Interviewer: The target is ribosomal silencing factor RsfS: MRESLSELQQLVVDAATEKKASNIILLDLRNRTDLTDYFLICSGNSKVQVQAIADNILEKTSGTPYDAVAQEGYQQGNWVILDLGDMIVHIFLQEVRTHFDLERLWGDVPVIAAMSE

The starting antibody Fv, numbered sequentially along each chain, is: VH: QVQLVQSGAEVKKPGASVKVSCKASGYTFKYGPIHWVRQAPGQGLEWMGYIEIALGNTNYHQNFKDRVTMTRDTSISTAYMELSRLRSDDTAVYYCARNRFWALDDAQFEPWGQGTTVTVSS VL: DIVMSQSPSSLSASVGDRVTITCKSSQSLYLEGYDENFLAWYQQKPGKSPKLLIYWASNRASGVPDRFSGSGSGTDFTLTISSLQPEDFATYYCQQFYSGITFGQGTKLEIK

Backbone model:
């Protein structure tokens, strides 16, 4: 049976899905680095949607053990990074994700979940 | 303040290797890649590649791909560039540099390390 | 590699002069959708590391005086110093980061 998502993982996936994030991928970094446990990667189709996804994730994690410790890229809306400590969230404008093929750099990392829609 | 502090000058013979260190401080060393750029005497800037810190994955310029290895040690916030099979035209100042923002697509460098002079002479 | 060609290679000017340095890329640096030009400008003084002046073709980096400005789009870019100061004598580099990373050959700005 597939393992269920952790509280943090489910919280972030739900927050991203609520704002119609697409191409959601959850990566397991626990055996590759001690800097964080997970990457969550997702996309928006516009800069405004990328910002809305980020806003909702930040709202849902605020006041929990998963408060963001850092963020970057929000104003531009091309690639937003949210550091939640145990997870780093990457929210791409889809064109950026495609042009730079940046997730290929992570292509050997185990995938916990993938959601194309 | 964000700083990149590099190891000291090196003198090497042709055929040897050199390993330059770049210690980061003033920010959390997991954000953004570290790039390496060199400058031969009286010449312009030549990009060698980067290492992204979280996984240690690298992207090397084709001219260096067979001789360069970039690594990092996250426990001491330090990146390394090792260049093997040195030749006299590898004599240069070697810089590390950080993306201005975390994202790999924002390769506009601030800050730069102070530079490490590597001299290759027979 | 995207080739970056700077002009002129060197330039002599007096304090107070308006100085223009150009940079031409072998292909467009503009990514539609992203809506930016992937071009930066650096200043390098002798014995020092480069210092970022202009990011995304036209934005001044923190602490860079108003006399520096960047303009252009696509393949043609310009760095302008509106009124040259003694501390501006340096070598200037453009840099693309659209695909890989390459620098222009540099423009050395000397005092007349």
């Amino acid at each position: 049976m597939r393992e269920s998502l952790s509280e943090l993982q489910q919280l972030v996936v739900d927050a991203a899905t609520e704002k119609k994030a697409s191409n959601i991928i959850l990566l397991d970094l626990r055996n590759r680095t001690d800097l964080t446990d997970y990457f969550l990667i997702c996309s928006g189709n516009s800069k405004v949607q990328v910002q809305a996804i980020a806003d909702n994730i930040l709202e849902k994690t605020s006041g929990t053990p998963y408060d963001a410790v850092a963020q970057e890229g929000y104003q531009q809306g091309n690639w937003v990074i949210l550091d939640l400590g145990d997870m780093i969230v990457h929210i791409f404008l889809q064109e950026v994700r495609t042009h730079f093929d940046l997730e290929r750099l992570w292509g050997d990392v185990p995938v916990i979940a993938a959601m194309s829609e | 303040q964000v700083q990149l502090v590099q190891s000291g000058a090196e003198v090497k013979k042709p055929g040897a290797s050199v390993k330059v260190s770049c210690k980061a401080s003033g920010y959390t060393f997991k954000y953004g890649p570290i790039h390496w750029v060199r400058q031969a005497p009286g010449q312009g800037l030549e990009w060698m590649g980067y290492i992204e810190i979280a996984l240690g994955n690298t992207n090397y310029h084709q001219n260096f791909k067979d001789r360069v290895t970039m690594t990092r040690d996250t426990s001491i916030s330090t990146a390394y560039m090792e260049l093997s099979r040195l030749r006299s035209d590898d004599t240069a100042v070697y810089y590390c540099a950080r993306n201005r923002f975390w994202a790999l697509d924002d390769a506009q460098f601030e800050p730069w390390g102070q530079g490490t002079t590597v001299t290759v002479s027979s | 590699d995207i080739v970056m060609s700077q002009s002129p290679s060197s330039l002599s000017a007096s304090v107070g002069d308006r100085v223009t340095i150009t940079c031409k890329s072998s292909q467009s640096l503009y990514l539609e959708g992203y809506d930016e030009n992937f071009l930066a400008w650096y200043q390098q003084k002798p014995g020092k590391s480069p210092k970022l002046l202009i990011y995304w073709a036209s934005n001044r980096a923190s602490g860079v005086p108003d006399r520096f400005s960047g303009s252009g789009s696509g393949t043609d870019f310009t760095l302008t110093i509106s009124s040259l100061q003694p501390e501006d004598f340096a070598t200037y580099y453009c840099q693309q980061f659209y695909s890989g990373i390459t620098f222009g050959q540099g423009t050395k700005l000397e005092i007349k």

All structures and binding effects discussed here are computed predictions, not measurements.

What does heavy p.Tyr31Asn do?

Designer: It is predicted to impair binding. In CDR-H1, heavy Tyr31 lies against target Ala70 and Asp83 and hydrogen-bonds to the latter. Asparagine only grazes that area, and heavy Leu55 also loses contact with target Arg32. The small polar side chain probably leaves the site underfilled, so tyrosine stays.

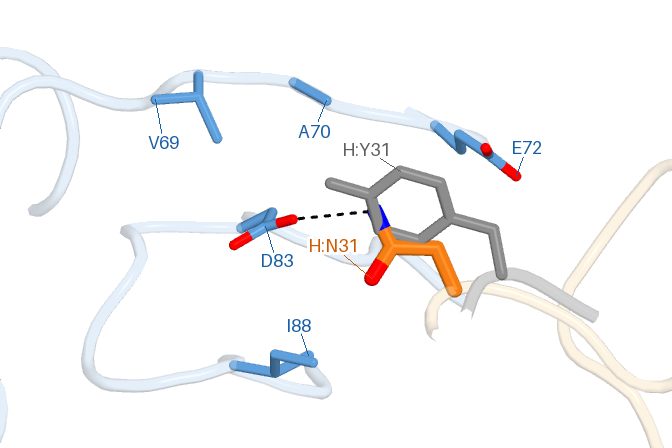
Heavy p.Tyr31Asn is shown with the old side chain gray, the new one orange, and target residues including Ala70, Asp83 and Ile88 blue. Throughout, dashed lines are the polar contacts of just the one model drawn; the text follows the consensus of the predictions, so the two can differ.

Interviewer: What about light p.Tyr34Asp?

Designer: It comes out ahead in the prediction and becomes the parent sequence. Tyrosine at this CDR-L1 position rests on target Asn78 and Val96, with a backbone hydrogen bond to target Lys47. Aspartate keeps that bond and the Val96 contact, forms a salt bridge with Lys47, hydrogen-bonds to Asn78 and reaches target Leu93. Light Glu36 now pairs with Lys47 too. A smaller residue may help the loop settle, though the gain need not come from charge.

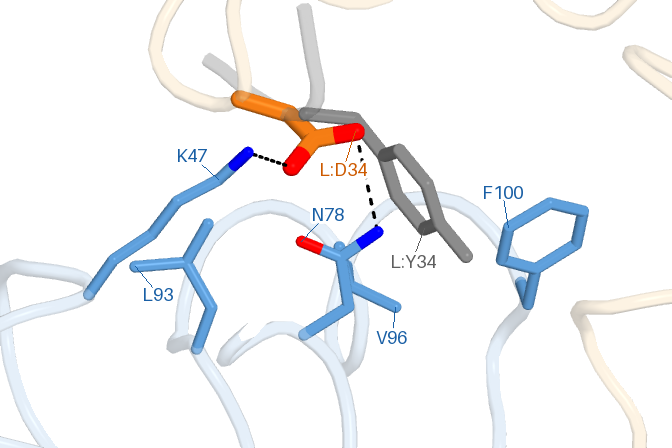
Light p.Tyr34Asp appears beside target Lys47, Asn78, Leu93 and Val96.

Interviewer: How does heavy p.Asp105Leu fare?

Designer: It is predicted to be harmless but brings no gain, so it is not kept. The CDR-H3 aspartate touches target Val96 and Phe100, while leucine touches only Phe100. Hydrophobicity alone seems insufficient to exploit this nonpolar patch.

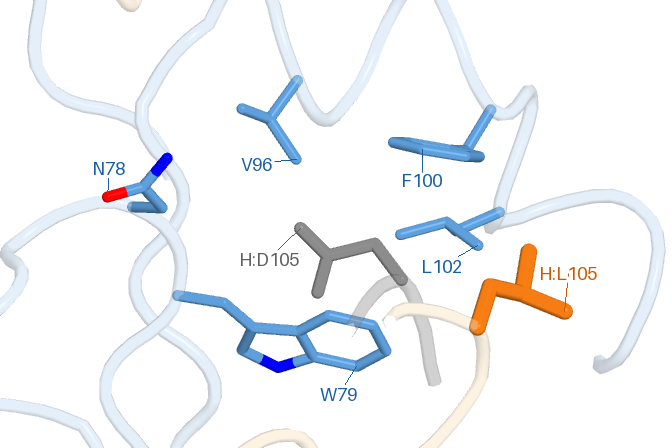
Heavy p.Asp105Leu is drawn with target Trp79, Val96 and Phe100.

Interviewer: And the candidate with light p.Leu31Asn/p.Glu36Asp?

Designer: The predicted effect is strongly negative, and the parent sequence stands. Light Leu31 normally covers target Val96 and His99, while light Glu36 makes a salt bridge to target Lys47. The candidate cannot be placed reliably on the target, so its contacts are unknown, and this pair alone cannot show which substitution is responsible.

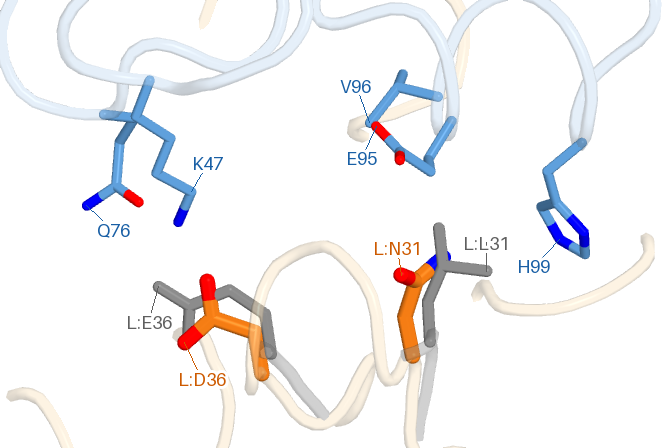
Light p.Leu31Asn/p.Glu36Asp is overlaid on the parent's pose, near target Lys47, Val96 and His99.

Interviewer: What happens with heavy p.Phe101Gly/p.Asp105Met?

Designer: Together they are predicted to improve binding, and both carry forward. Glycine gives up most of phenylalanine's contact with target Glu72, while neighbouring heavy Trp102 gains a backbone hydrogen bond to that residue. Methionine retains aspartate's contacts with target Val96 and Phe100 and adds Trp79. A more pliable CDR-H3 and a long, flexible nonpolar side chain could both contribute, but their effects are not separated.

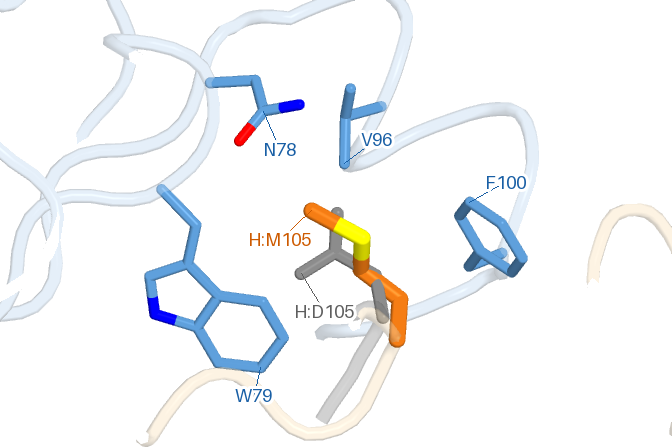
Heavy p.Asp105Met is shown among target Asn78, Trp79, Val96 and Phe100.

Interviewer: How about heavy p.Tyr31Leu/light p.Tyr98Phe?

Designer: This candidate comes out level in the prediction and is not adopted. Leucine trades tyrosine's contacts with target Ala70 and Asp83, including the hydrogen bond, for one with target Ile88. Given the asparagine result, nonpolar bulk may matter more here than that bond. In CDR-L3, phenylalanine preserves both the packing and the backbone hydrogen bond with target His99.

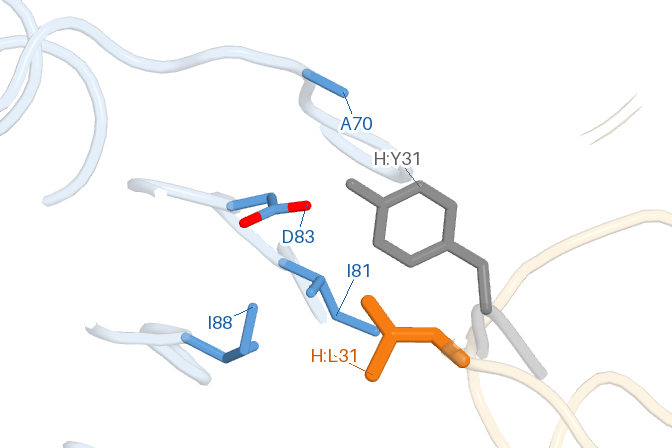
Heavy p.Tyr31Leu appears with target Ala70, Ile81, Asp83 and Ile88.

Interviewer: What follows from heavy p.Trp102Arg/p.Ala103Ser?

Designer: The pair is predicted to be harmful and is dropped. Heavy Trp102 spreads across target Ala70, Gln71, Glu72 and Ile81, whereas arginine engages only Glu72, albeit with a salt bridge. Serine meets target Trp79 just as alanine does, and heavy Tyr31 loses its hydrogen bond to target Asp83. Removing a broad ring from these strands is a plausible cause, though serine may share the blame.

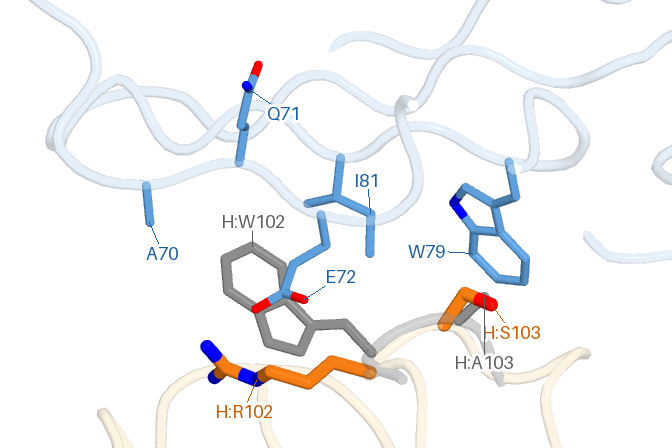
Heavy p.Trp102Arg/p.Ala103Ser is drawn against target Ala70, Gln71, Glu72, Trp79 and Ile81.

Interviewer: Where does light p.Phe38Trp land?

Designer: Its predicted effect is neutral, so phenylalanine remains. The larger CDR-L1 ring keeps target Phe100 and adds Val96, but heavy Met105 shifts from target Val96 to Leu102. Packing appears to be redistributed with little net benefit.

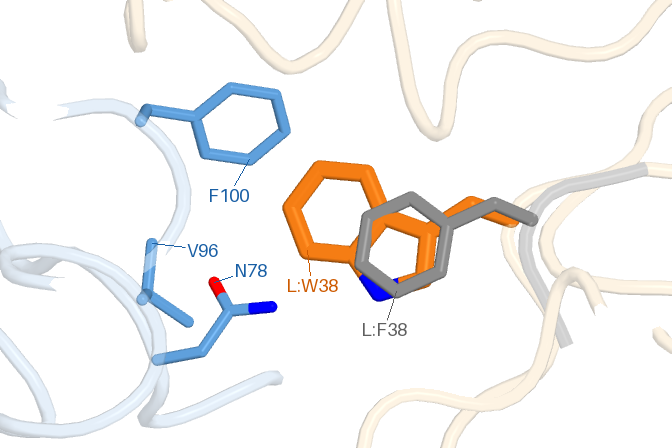
Light p.Phe38Trp sits near target Asn78, Val96 and Phe100.

Interviewer: And light p.Leu31Asn on its own?

Designer: It is predicted to be severely damaging, and leucine stays. Leucine lies over target Val96 and His99 on a helix; with asparagine, there is again no dependable binding pose to inspect. This substitution is therefore enough for a large predicted loss without any change to light Glu36. I infer that the helix face needs a nonpolar partner here.

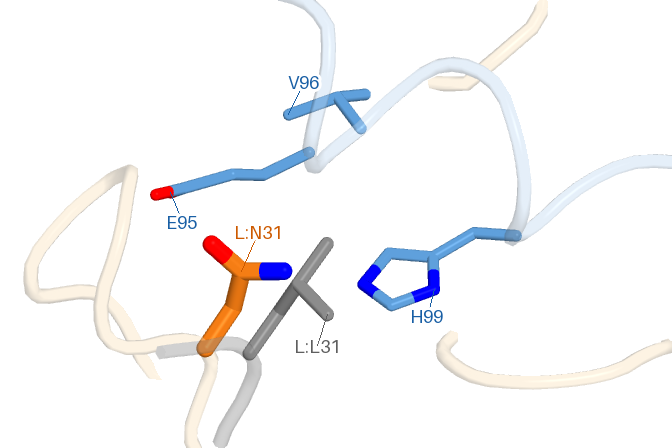
Light p.Leu31Asn is shown beside target Glu95, Val96 and His99.

Interviewer: What is the effect of heavy p.Ala54Ile?

Designer: It is predicted to be advantageous and joins the parent sequence. Alanine in CDR-H2 offers a backbone hydrogen bond to target Thr33. Isoleucine preserves it and extends to target Phe39, so its branched hydrocarbon probably fills space that a methyl group leaves open.

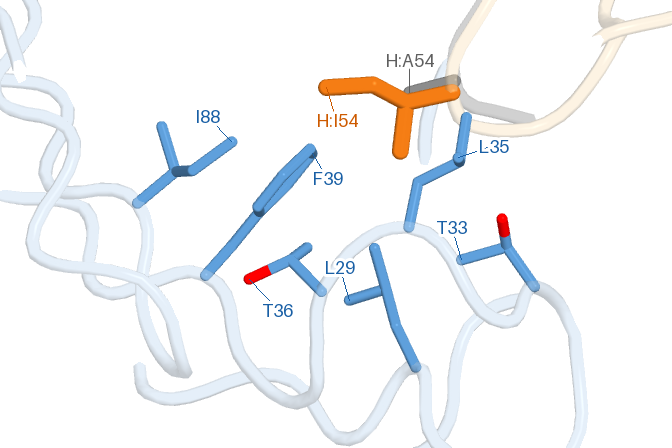
Heavy p.Ala54Ile appears with target Thr33, Leu35 and Phe39.

Interviewer: How does light p.Asp34Val compare?

Designer: Predicted binding is about unchanged, and aspartate is retained. Valine keeps the backbone bond to target Lys47 and still touches target Asn78, but loses aspartate's other interactions, and light Glu36 loses its salt bridge as well. Light Gly33 gains a backbone hydrogen bond to target Glu95, which may compensate. Since valine matches aspartate, compact size may count for more than charge.

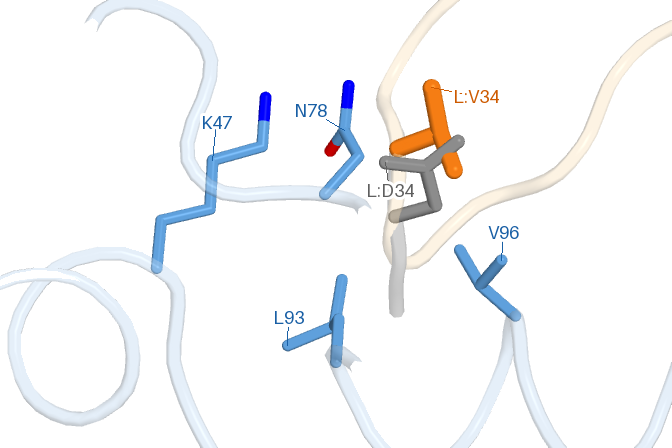
Light p.Asp34Val is drawn among target Lys47, Asn78, Leu93 and Val96.

Interviewer: What does heavy p.Leu55Glu bring?

Designer: It comes out behind in the prediction and is set aside. This CDR-H2 leucine leans on target Leu29 and Arg32. Glutamate still touches Leu29, forms a salt bridge with Arg32 and hydrogen-bonds to target Trp106. Those contacts do not explain the loss, although stripping water from a carboxylate may cost more than they repay.

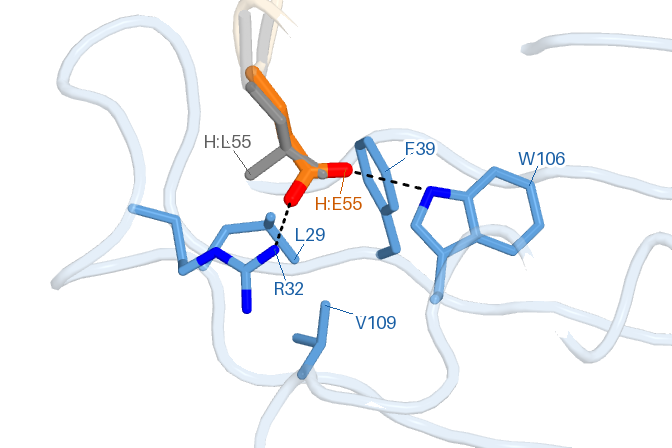
Heavy p.Leu55Glu is shown with target Leu29, Arg32 and Trp106.

Interviewer: And light p.Trp56Ser?

Designer: It is predicted to be tolerated, without an advantage, so the parent sequence is unchanged. The CDR-L2 tryptophan touches target Gln76, while serine has no consistent partner. Light Glu36 swaps its bridge to target Lys47 for a hydrogen bond to target Asn78, and the light Gly33 backbone bonds to target Glu95. The ring's contact seems dispensable.

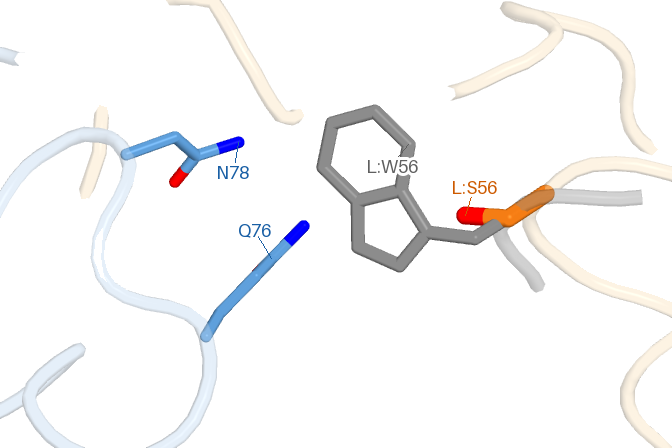
Light p.Trp56Ser appears near target Gln76 and Asn78.

Interviewer: What about light p.Tyr98Gln?

Designer: The prediction shows no clear change, and tyrosine stays. Glutamine, like tyrosine and phenylalanine, rests against target His99 and bonds to it through the backbone. An aromatic ring is apparently optional.

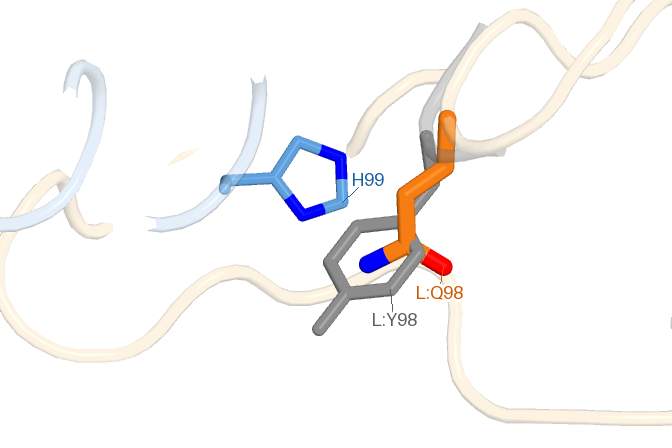
Light p.Tyr98Gln is drawn beside target His99.

Interviewer: How does heavy p.Met105Tyr/light p.Tyr98Thr turn out?

Designer: The predicted effect is negative, so neither is kept. Heavy Tyr105 holds methionine's contacts with target Asn78, Trp79, Val96 and Phe100 and adds a hydrogen bond to Asn78. Light Thr98, however, loses the backbone bond to target His99 and only brushes it, while light Asp34 loses its salt bridge. Either the rigid new ring or threonine's short, branched shape could be disturbing the fit.

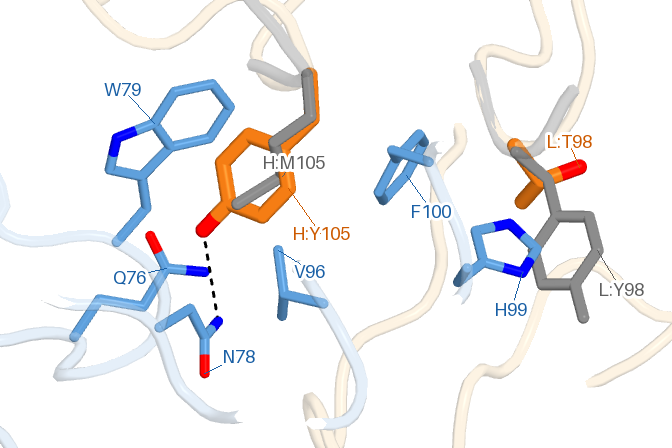
Heavy p.Met105Tyr/light p.Tyr98Thr is shown with target Asn78, Trp79, Val96, His99 and Phe100.

Interviewer: Which candidate ranks highest overall?

Designer: The one combining heavy p.Ala54Ile/p.Phe101Gly/p.Asp105Met with light p.Tyr34Asp. It comes out far ahead of the start in the prediction, with a confidently modelled interface.

Its sequence is: VH: QVQLVQSGAEVKKPGASVKVSCKASGYTFKYGPIHWVRQAPGQGLEWMGYIEIILGNTNYHQNFKDRVTMTRDTSISTAYMELSRLRSDDTAVYYCARNRGWALMDAQFEPWGQGTTVTVSS VL: DIVMSQSPSSLSASVGDRVTITCKSSQSLYLEGDDENFLAWYQQKPGKSPKLLIYWASNRASGVPDRFSGSGSGTDFTLTISSLQPEDFATYYCQQFYSGITFGQGTKLEIK

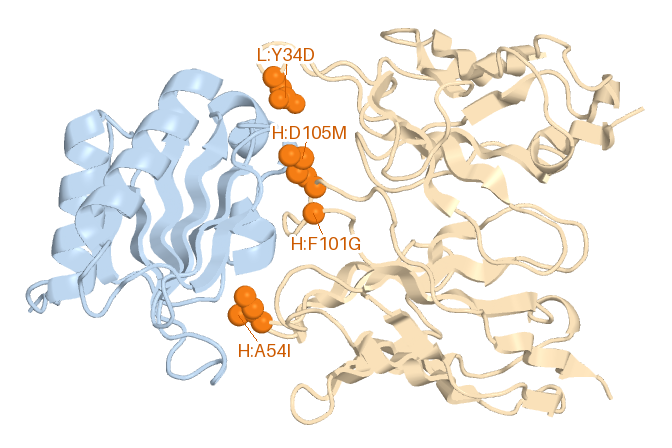
The whole final complex has the target in pale blue, the binder in pale orange, and side chains that differ from the start as orange spheres.

Interviewer: What does this target want from a binder?

Designer: The predictions favor well-fitted nonpolar side chains: light Leu31 against target Val96 and His99, heavy Ile54 against target Phe39, and heavy Leu55 against target Leu29 and Arg32. Heavy position 31 appears to need bulk, from tyrosine or perhaps leucine. On the evidence of paired substitutions, they also favor heavy Trp102 across the target's strands, and heavy Gly101 together with Met105, which reaches target Trp79, Val96 and Phe100.

Light position 34 suits a compact residue, charged or not, with its backbone bonded to target Lys47. Light position 98 accepts several side chains that preserve the backbone bond to target His99, and light positions 38 and 56 show some latitude.

Above all, the predictions argue against asparagine at light position 31, and more generally against trading snug nonpolar packing for polar or charged groups, even when a new salt bridge appears.